The binder covered a stretch of β-sheet on a bacterial SRPBCC family protein, a surface where aromatic and aliphatic side chains lay among charged ones. The binder was a 120-residue nanobody, and both chains are numbered sequentially rather than by an antibody scheme.

Target sequence: MIRGEGVEWIEGVTPQQVFDFVLDPAQYTKADTKIRWVTKLGDVPNGMIAREDGSFLGVANGSVVTRYVWEPPHKIDVTLEHGFIRGLHAWFEIDAHDGGTRLRHVEEVDFGWGPLGWIHDALLRSWWQKSVRQEVAEIARLLRAGERGKGLAAL

Starting nanobody: QVQLQESGGGLVQPGGSLRLSCAASGLTARILSASWYRQAPGKERELVATTDVKGDTPQYADSVKGRFTISRDNAKNTVSLQMNSLKPEDTAVYYCNLFTLRRGVYKDYWGQGTQVTVSS

Co-folded model of the target and the binder:
């Protein structure tokens, strides 16, 4: 299992504004370059099922089906329903803090490596951690620049 | 068994139009999304257009946005791609894809592909 985590404090925005940004595929895909397309497949209680198409490891195209469960404006939880990887768990924690908003994002992935699994984990761990930190930093940059998302209305 | 048949490909001059069609037969699974992909020689297959089960939320690759339109006819189990203002870089084999769910099993169905060639 490979884990990445990013944390940013974002001045001048509310938890709802951060929530609406990260849940809007048109905005979120600007920050998370691993994902190019998000297609809603259906509703579930307090969430959705979606297909996510993207580039993994910077070179391989792939698709996953993910389950979103959210608690606006504070929490979004994303788990793997189906895909070419063994496991995926990502989440956002969004809290008001000192006139701004603290965003924490974690992505955990299990690629299900075969006999070379320990080698792939070692090579990818740093890349994955950097990717998640960069994603959260870019979300913060875009929000500070005045970009806004439509939240659930975008879905 | 399930069969997807593409049609409407061919040779067209730059600036021209083509309409691709994809008809599904024998399908018993619920369609979650319908898509068009393309693959030029020596390149990876890329997603061009996709839409949900109702056809309400179409999405397009940036390179075709404003020129291509995906549509569905649920009564006929057909998916279409209207391609306008075609450019030489649109030359590729175009594939229809249906993403389905039946009894908890997700499955992609692919057509055989139809060639689109844009050349002066």
């Amino acid at each position: 299992m490979i884990r990445g985590e990013g944390v940013e404090w974002i001045e001048g925005v509310t938890p709802q504004q951060v929530f609406d940004f990260v849940l809007d595929p048109a905005q979120y895909t600007k920050a998370d370059t691993k994902i190019r397309w998000v297609t809603k497949l259906g509703d579930v209680p307090n969430g959705m099922i979606a297909r996510e198409d993207g580039s993994f490891l910077g070179v391989a195209n792939g698709s996953v089906v993910t389950r979103y469960v959210w608690e606006p404006p504070h929490k979004i939880d994303v788990t793997l329903e189906h895909g070419f990887i063994r496991g995926l768990h990502a989440w956002f924690e969004i809290d008001a803090h000192d006139g701004g908003t603290r965003l924490r994002h974690v992505e955990e992935v299990d690629f299900g490596w075969g006999p070379l699994g320990w080698i792939h984990d070692a090579l990818l761990r740093s890349w994955w951690q950097k990717s998640v930190r960069q994603e959260v930093a870019e979300i913060a940059r875009l929000l500070r620049a005045g970009e806004r998302g439509k939240g659930l209305a975008a879905l | 068994q399930v069969q997807l048949q593409e049609s409407g490909g061919g040779l067209v001059q730059p600036g021209g139009s083509l309409r691709l069609s994809c008809a599904a037969s024998g399908l018993t699974a619920r369609i979650l999304s319908a898509s068009w992909y393309r693959q030029a020689p020596g390149k990876e297959r890329e997603l061009v257009a996709t839409t949900d089960v109702k056809g309400d939320t179409p999405q397009y690759a940036d390179s075709v946005k404003g020129r291509f339109t995906i549509s569905r006819d649920n009564a006929k189990n057909t998916v279409s791609l209207q391609m306008n203002s075609l450019k030489p870089e649109d030359t590729a084999v175009y594939y229809c894809n249906l993403f389905t769910l039946r009894r908890g099993v997700y499955k992609d169905y692919w057509g055989q592909g139809t060639q689109v060639t844009v050349s002066s």

All structures and binding outcomes described here were computed, and none was measured experimentally. Each mutant was made from, and compared with, the best design so far, called the parent.

## Mutant 1: Phe99Leu

The Phe99Leu variant was predicted to be a stronger binder and became the parent. In CDR3, phenylalanine had touched target Leu41, Arg51 and Val65, whereas leucine kept only Val65. Elsewhere, binder Leu47 met target Asp53, and hydrogen bonds joined binder Tyr106 to target Glu81 and binder Arg45 to target Asn61, the latter through backbone. The smaller side chain may have let the surrounding interface settle.

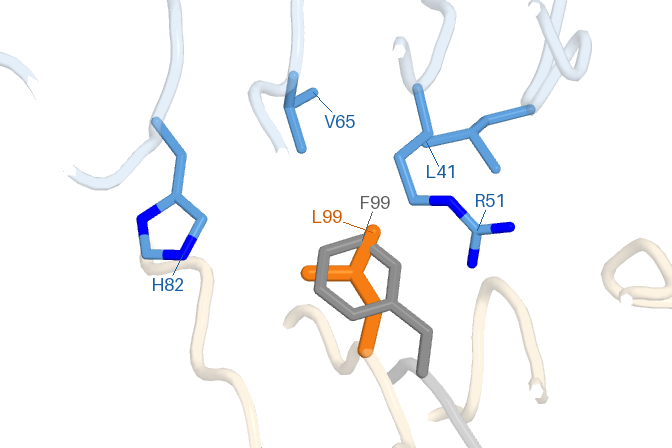
Phe99Leu, with the old side chain gray, the new one orange, and target Leu41, Arg51, Val65 and His82 blue. Throughout, dashed lines are the polar contacts of just the one model drawn; the text counts only contacts that most of the models share.

## Mutant 2: Tyr106Leu

Following Tyr106Leu, the nanobody was expected to bind far less tightly. The CDR3 tyrosine had rested against target Val65, Glu81 and His82 and hydrogen-bonded to Glu81. Leucine could not be placed reliably, suggesting that hydrophobicity alone did not replace the flat ring.

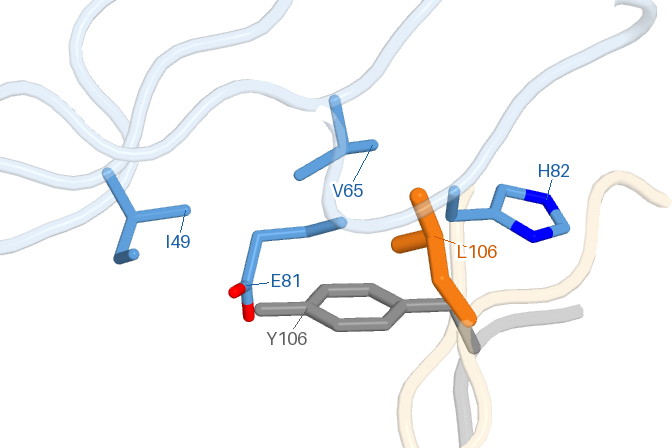
Tyr106Leu laid onto the parent's pose, with target Val65, Glu81 and His82.

## Mutant 3: Thr50Ala + Asp52Gln + Leu99Val + Tyr106Met

The binder bearing Thr50Ala + Asp52Gln + Leu99Val + Tyr106Met fell far below the parent in predicted binding. In CDR2, Thr50 had touched target Trp37 and hydrogen-bonded to Arg51, while Asp52 grazed target Lys40. Both CDR3 residues had met target Val65. No dependable complex emerged, and although losing the tyrosine was a plausible cause, no substitution could be singled out.

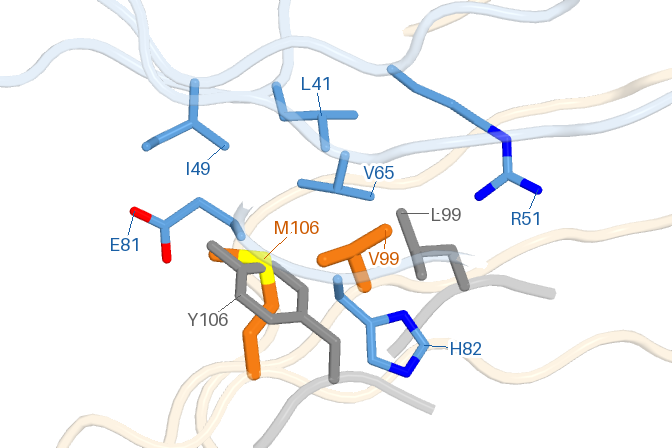
Tyr106Met and Leu99Val, with target Arg51, Val65, Glu81 and His82.

## Mutant 4: Ser35Leu

Ser35Leu appeared inconsequential for predicted binding and was not kept. This CDR1 position traded a hydrogen bond to target Arg51 for packing against Trp37 and Arg51. Binder Tyr37 gained a hydrogen bond to target Ser63, while binder Ala61 left target Trp37, so gains and losses may have cancelled.

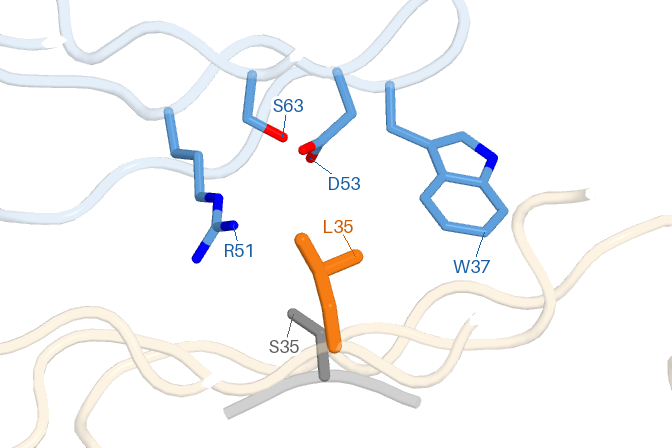
Ser35Leu, with target Trp37, Arg51, Asp53 and Ser63.

## Mutant 5: Lys107His

The Lys107His variant, modelled with the target, seemed no different as a binder and was set aside. The CDR3 lysine had only brushed target His82, and histidine made no consistent contact, so little was at stake.

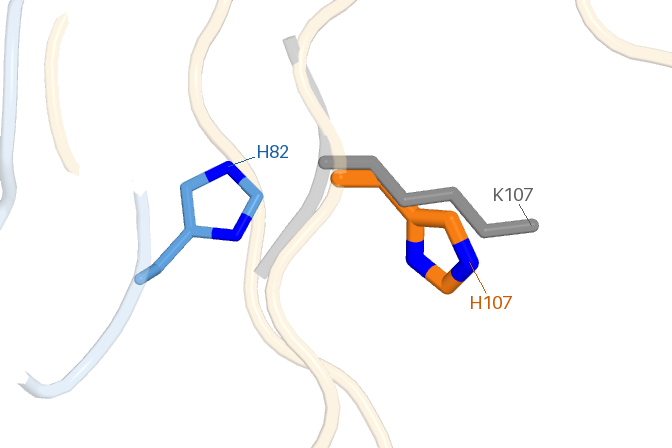
Lys107His, with target His82.

## Mutant 6: Ile31Val + Asp52Ala + Gly55Leu + Lys107Glu

Following Ile31Val + Asp52Ala + Gly55Leu + Lys107Glu, tighter binding was predicted, and all four were carried forward. CDR1 position 31 remained out of contact, and position 107 still skimmed target His82. In CDR2, Ala52 lightly touched target Thr39, Lys40 and Leu41, where aspartate had reached only Lys40, and Leu55 brushed Thr39 and Lys40, where glycine had made no steady contact.

Binder Lys54 also settled against target Leu41 and Gly42, and binder Asp108 formed a salt bridge with target Arg51. These neighbouring gains may have mattered, but the credit could not be assigned to one substitution.

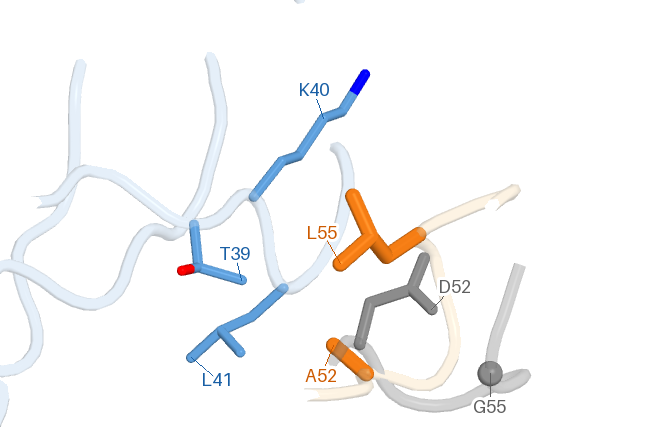
Asp52Ala and Gly55Leu, with target Thr39, Lys40 and Leu41.

## Mutant 7: Tyr106Asn

The binder bearing Tyr106Asn greatly underperformed the parent in prediction and had no trustworthy binding orientation. Asparagine could form hydrogen bonds, but was probably too small to cover target Val65, Glu81 and His82 as the ring had.

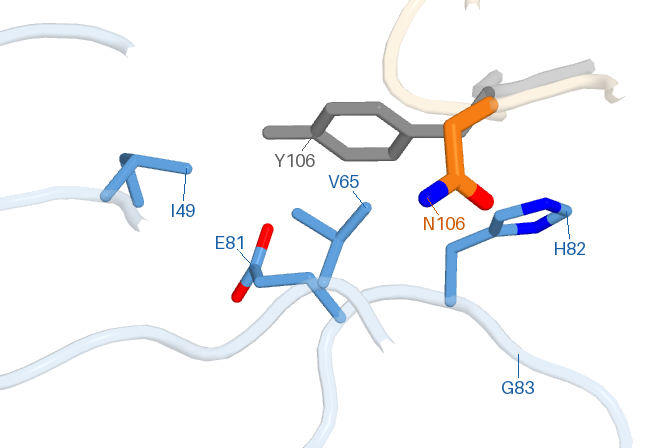
Tyr106Asn laid onto the parent's pose, with target Val65, Glu81 and His82.

## Mutant 8: Pro58Thr

Pro58Thr appeared beneficial to predicted binding and was retained. Neither residue at this CDR2 position held a contact with the target. However, binder Ala52 now pressed against target Leu41, and binder Leu55 against Lys40 and Leu41, while binder Lys54 withdrew from Leu41 and Gly42. Removing proline's backbone constraint may have allowed the loop to reseat.

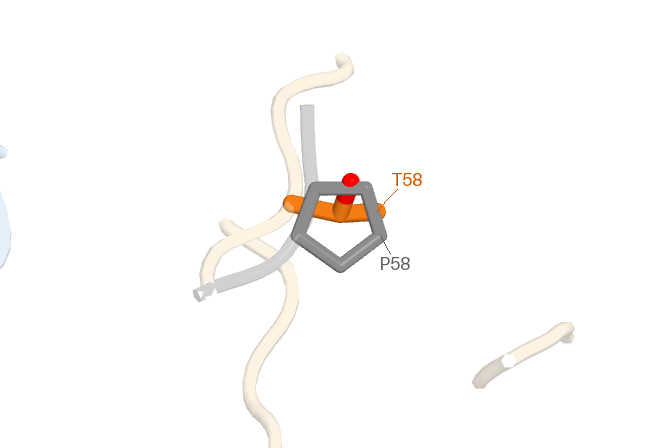
Pro58Thr, with no target residue close enough to be drawn.

## Mutant 9: Leu32Val

The Leu32Val variant was computed to be about as strong a binder as the parent, which stayed in place. The shorter CDR1 side chain loosened its contact with target Leu41. Binder Tyr106 exchanged its hydrogen bond to target Glu81 for a backbone one with His82, and binder Ser35 bonded to target Arg51, perhaps compensating.

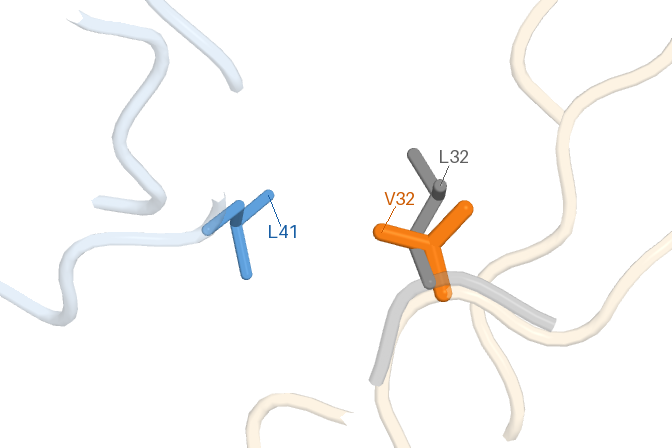
Leu32Val, with target Leu41.

## Mutant 10: Tyr106Arg

Following Tyr106Arg, much weaker binding was expected. Arginine retained the tyrosine's packing against target Val65 and His82, made a salt bridge with Glu81 in place of the hydrogen bond, and added a backbone hydrogen bond with His82. These contacts did not explain the loss, although a flexible chain may have fitted less well than a rigid ring.

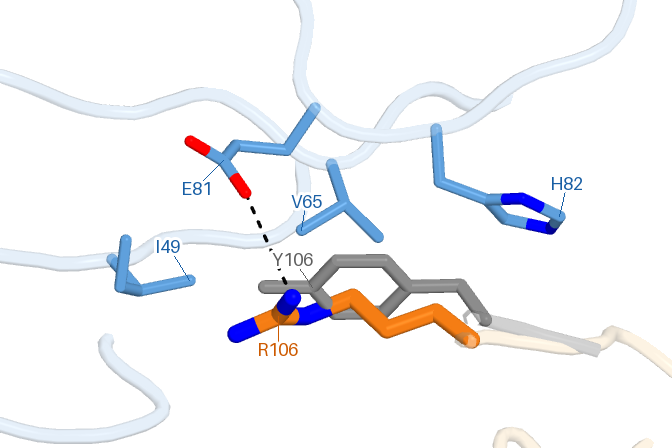
Tyr106Arg, with target Val65, Glu81 and His82.

## Mutant 11: Tyr106Lys

The binder bearing Tyr106Lys was predicted to perform far worse than the parent. Lysine made the same contacts as arginine had, including the salt bridge to target Glu81. Charge complementarity again seemed a poor substitute for the aromatic side chain.

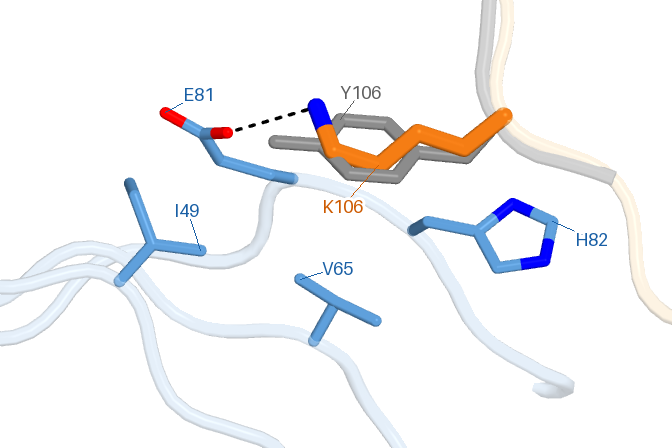
Tyr106Lys, with target Val65, Glu81 and His82.

## Mutant 12: Leu55Asp

Leu55Asp appeared detrimental to predicted binding. Leucine had lain across target Lys40, Leu41 and Gly42, but aspartate held no contact, despite the lysine's opposite charge. Binder Ala52 and Gln59 also lost packing against target Leu41 and Thr39, respectively. New contacts from the framework, Glu44 to target Asn61 and Leu47 to target Asp53, did not make up for this. The CDR2 tip seemed to benefit from a nonpolar side chain.

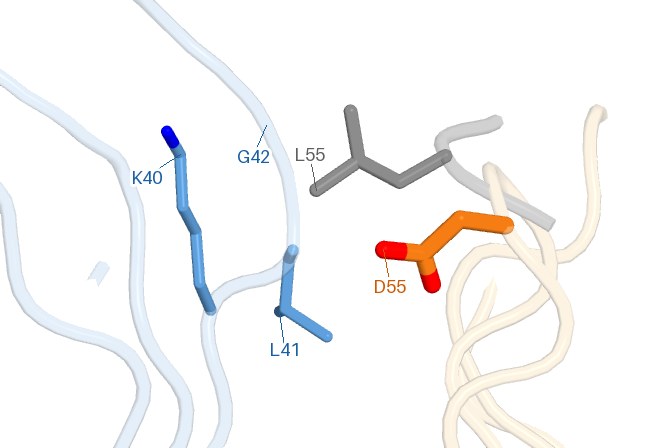
Leu55Asp, with target Lys40, Leu41 and Gly42.

## Mutant 13: Tyr106Asn

The Tyr106Asn variant, now modelled on the parent containing Thr58, was again seemingly a far weaker binder. Without the tyrosine against target Val65, Glu81 and His82, the complex remained uncertain, so the reseated CDR2 did not appear to rescue it.

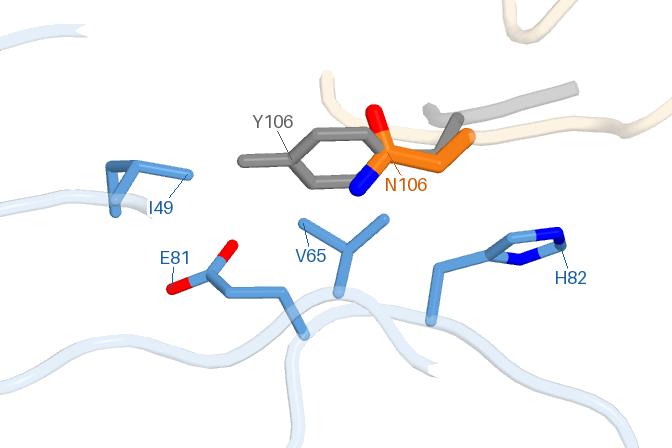
Tyr106Asn laid onto the parent's pose, with target Val65, Glu81 and His82.

## Mutant 14: Asp108Leu

Following Asp108Leu, the nanobody was predicted to hold the target much less tightly. The CDR3 aspartate had formed a salt bridge with target Arg51 and a hydrogen bond with His82. Leucine could make neither and, in a shifted complex, lay against target Gly42, Val44 and Ile49. Binder Ser33 lost its hydrogen bond to target Arg51, and binder Gln59 parted from target Thr39, suggesting that the aspartate had helped to fix the binder's orientation.

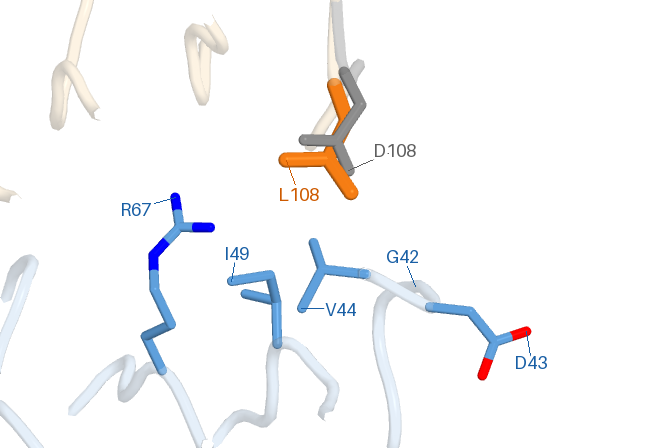
Asp108Leu, with the parent laid onto the new pose, and target Gly42, Val44 and Ile49.

## Mutant 15: Glu107Lys

The binder bearing Glu107Lys performed like the parent in prediction, and glutamate was kept. Either residue only skimmed target His82, although binder Ser35 gained a hydrogen bond to target Arg51. This reversion suggested that Lys107Glu had contributed little to mutant 6.

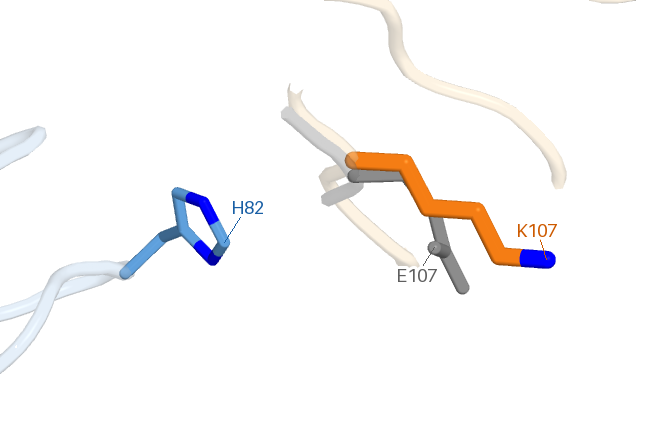
Glu107Lys, with target His82.

## Mutant 16: Ala52Trp

Ala52Trp appeared highly detrimental to predicted binding. Alanine had fitted against target Leu41, whereas the tryptophan mutant could not be positioned with confidence. The indole was probably too bulky for the space.

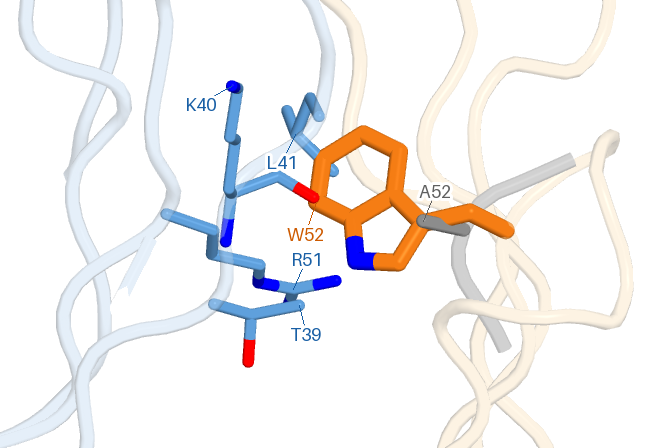
Ala52Trp laid onto the parent's pose, with target Thr39, Lys40, Leu41 and Arg51.

## Mutant 17: Ala52Thr

The Ala52Thr variant was modelled as neither stronger nor weaker, and alanine stayed. Threonine replaced firm contact with target Leu41 by glancing contacts with Thr39, Lys40 and Leu41. Binder Ala61 left target Trp37, and binder Tyr106 lost its hydrogen bond to target Glu81, apparently at little cost. A modest increase in size thus seemed tolerable.

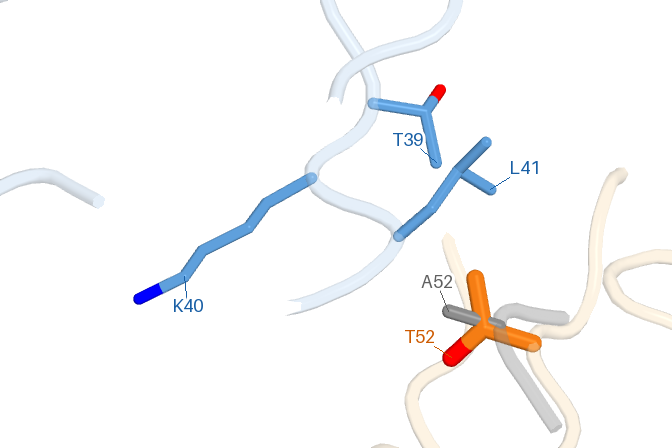
Ala52Thr, with target Thr39, Lys40 and Leu41.

## Mutant 18: Leu55Ile + Tyr106Phe + Glu107Gln + Asp108Glu

Following Leu55Ile + Tyr106Phe + Glu107Gln + Asp108Glu, weaker binding was expected. Ile55 kept target Lys40 and Leu41 but lost Gly42, and Phe106 preserved the ring's packing without the hydrogen bond to target Glu81. Gln107 drifted from target His82, while Glu108 retained the salt bridge to Arg51 but not the hydrogen bond to His82. Binder Ala61 also left target Trp37. Small losses may have accumulated, though none was isolated. The decline was milder than in any mutant lacking a ring at position 106.

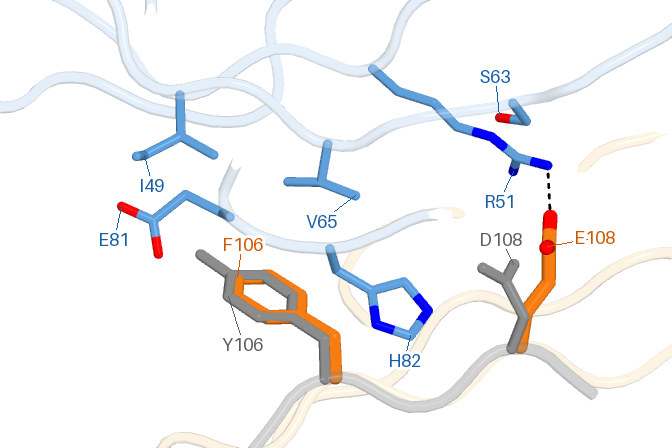
Tyr106Phe and Asp108Glu, with target Arg51, Val65, Glu81 and His82.

## The resulting design

The best design overall was mutant 8, carrying Ile31Val + Asp52Ala + Gly55Leu + Pro58Thr + Phe99Leu + Lys107Glu. Its predicted binding was far better than that of the starting nanobody, although the interface was modelled with only moderate confidence.

Final nanobody: QVQLQESGGGLVQPGGSLRLSCAASGLTARVLSASWYRQAPGKERELVATTAVKLDTTQYADSVKGRFTISRDNAKNTVSLQMNSLKPEDTAVYYCNLLTLRRGVYEDYWGQGTQVTVSS

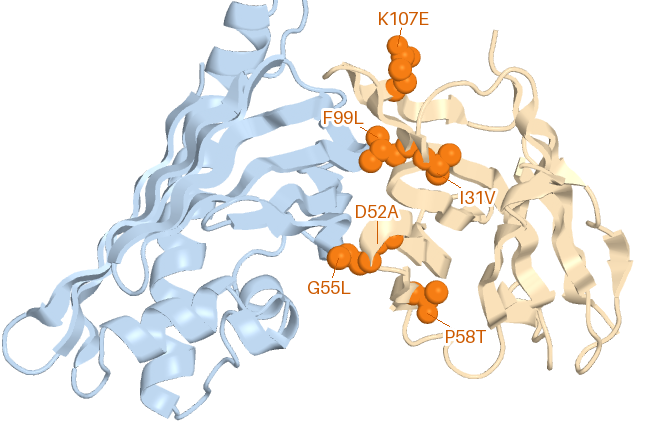
The final complex, with the target pale blue, the binder pale orange, and side chains differing from the start as orange spheres.

## What the target asked of a binder

The predictions favored an aromatic ring at binder position 106, with tyrosine the best tried, over target Val65, Glu81 and His82. They also favored aspartate at 108, paired with target Arg51, which further hydrogen-bonded to binder Ser33, Tyr37 and Asn97. Leucine was preferred to phenylalanine at binder position 99, beside target Val65.

Around target Leu41, the models favored a small residue at binder position 52 and leucine at 55, supported indirectly by threonine rather than proline at 58. Binder Leu47, Gln59 and Ala61 covered target Trp37, though they were never varied. Binder positions 32, 35 and 107 tolerated the changes tried. The predictions argued against non-aromatic residues at 106, even those able to form a salt bridge, against a hydrophobic replacement at 108, against bulk at 52, and against aspartate at 55.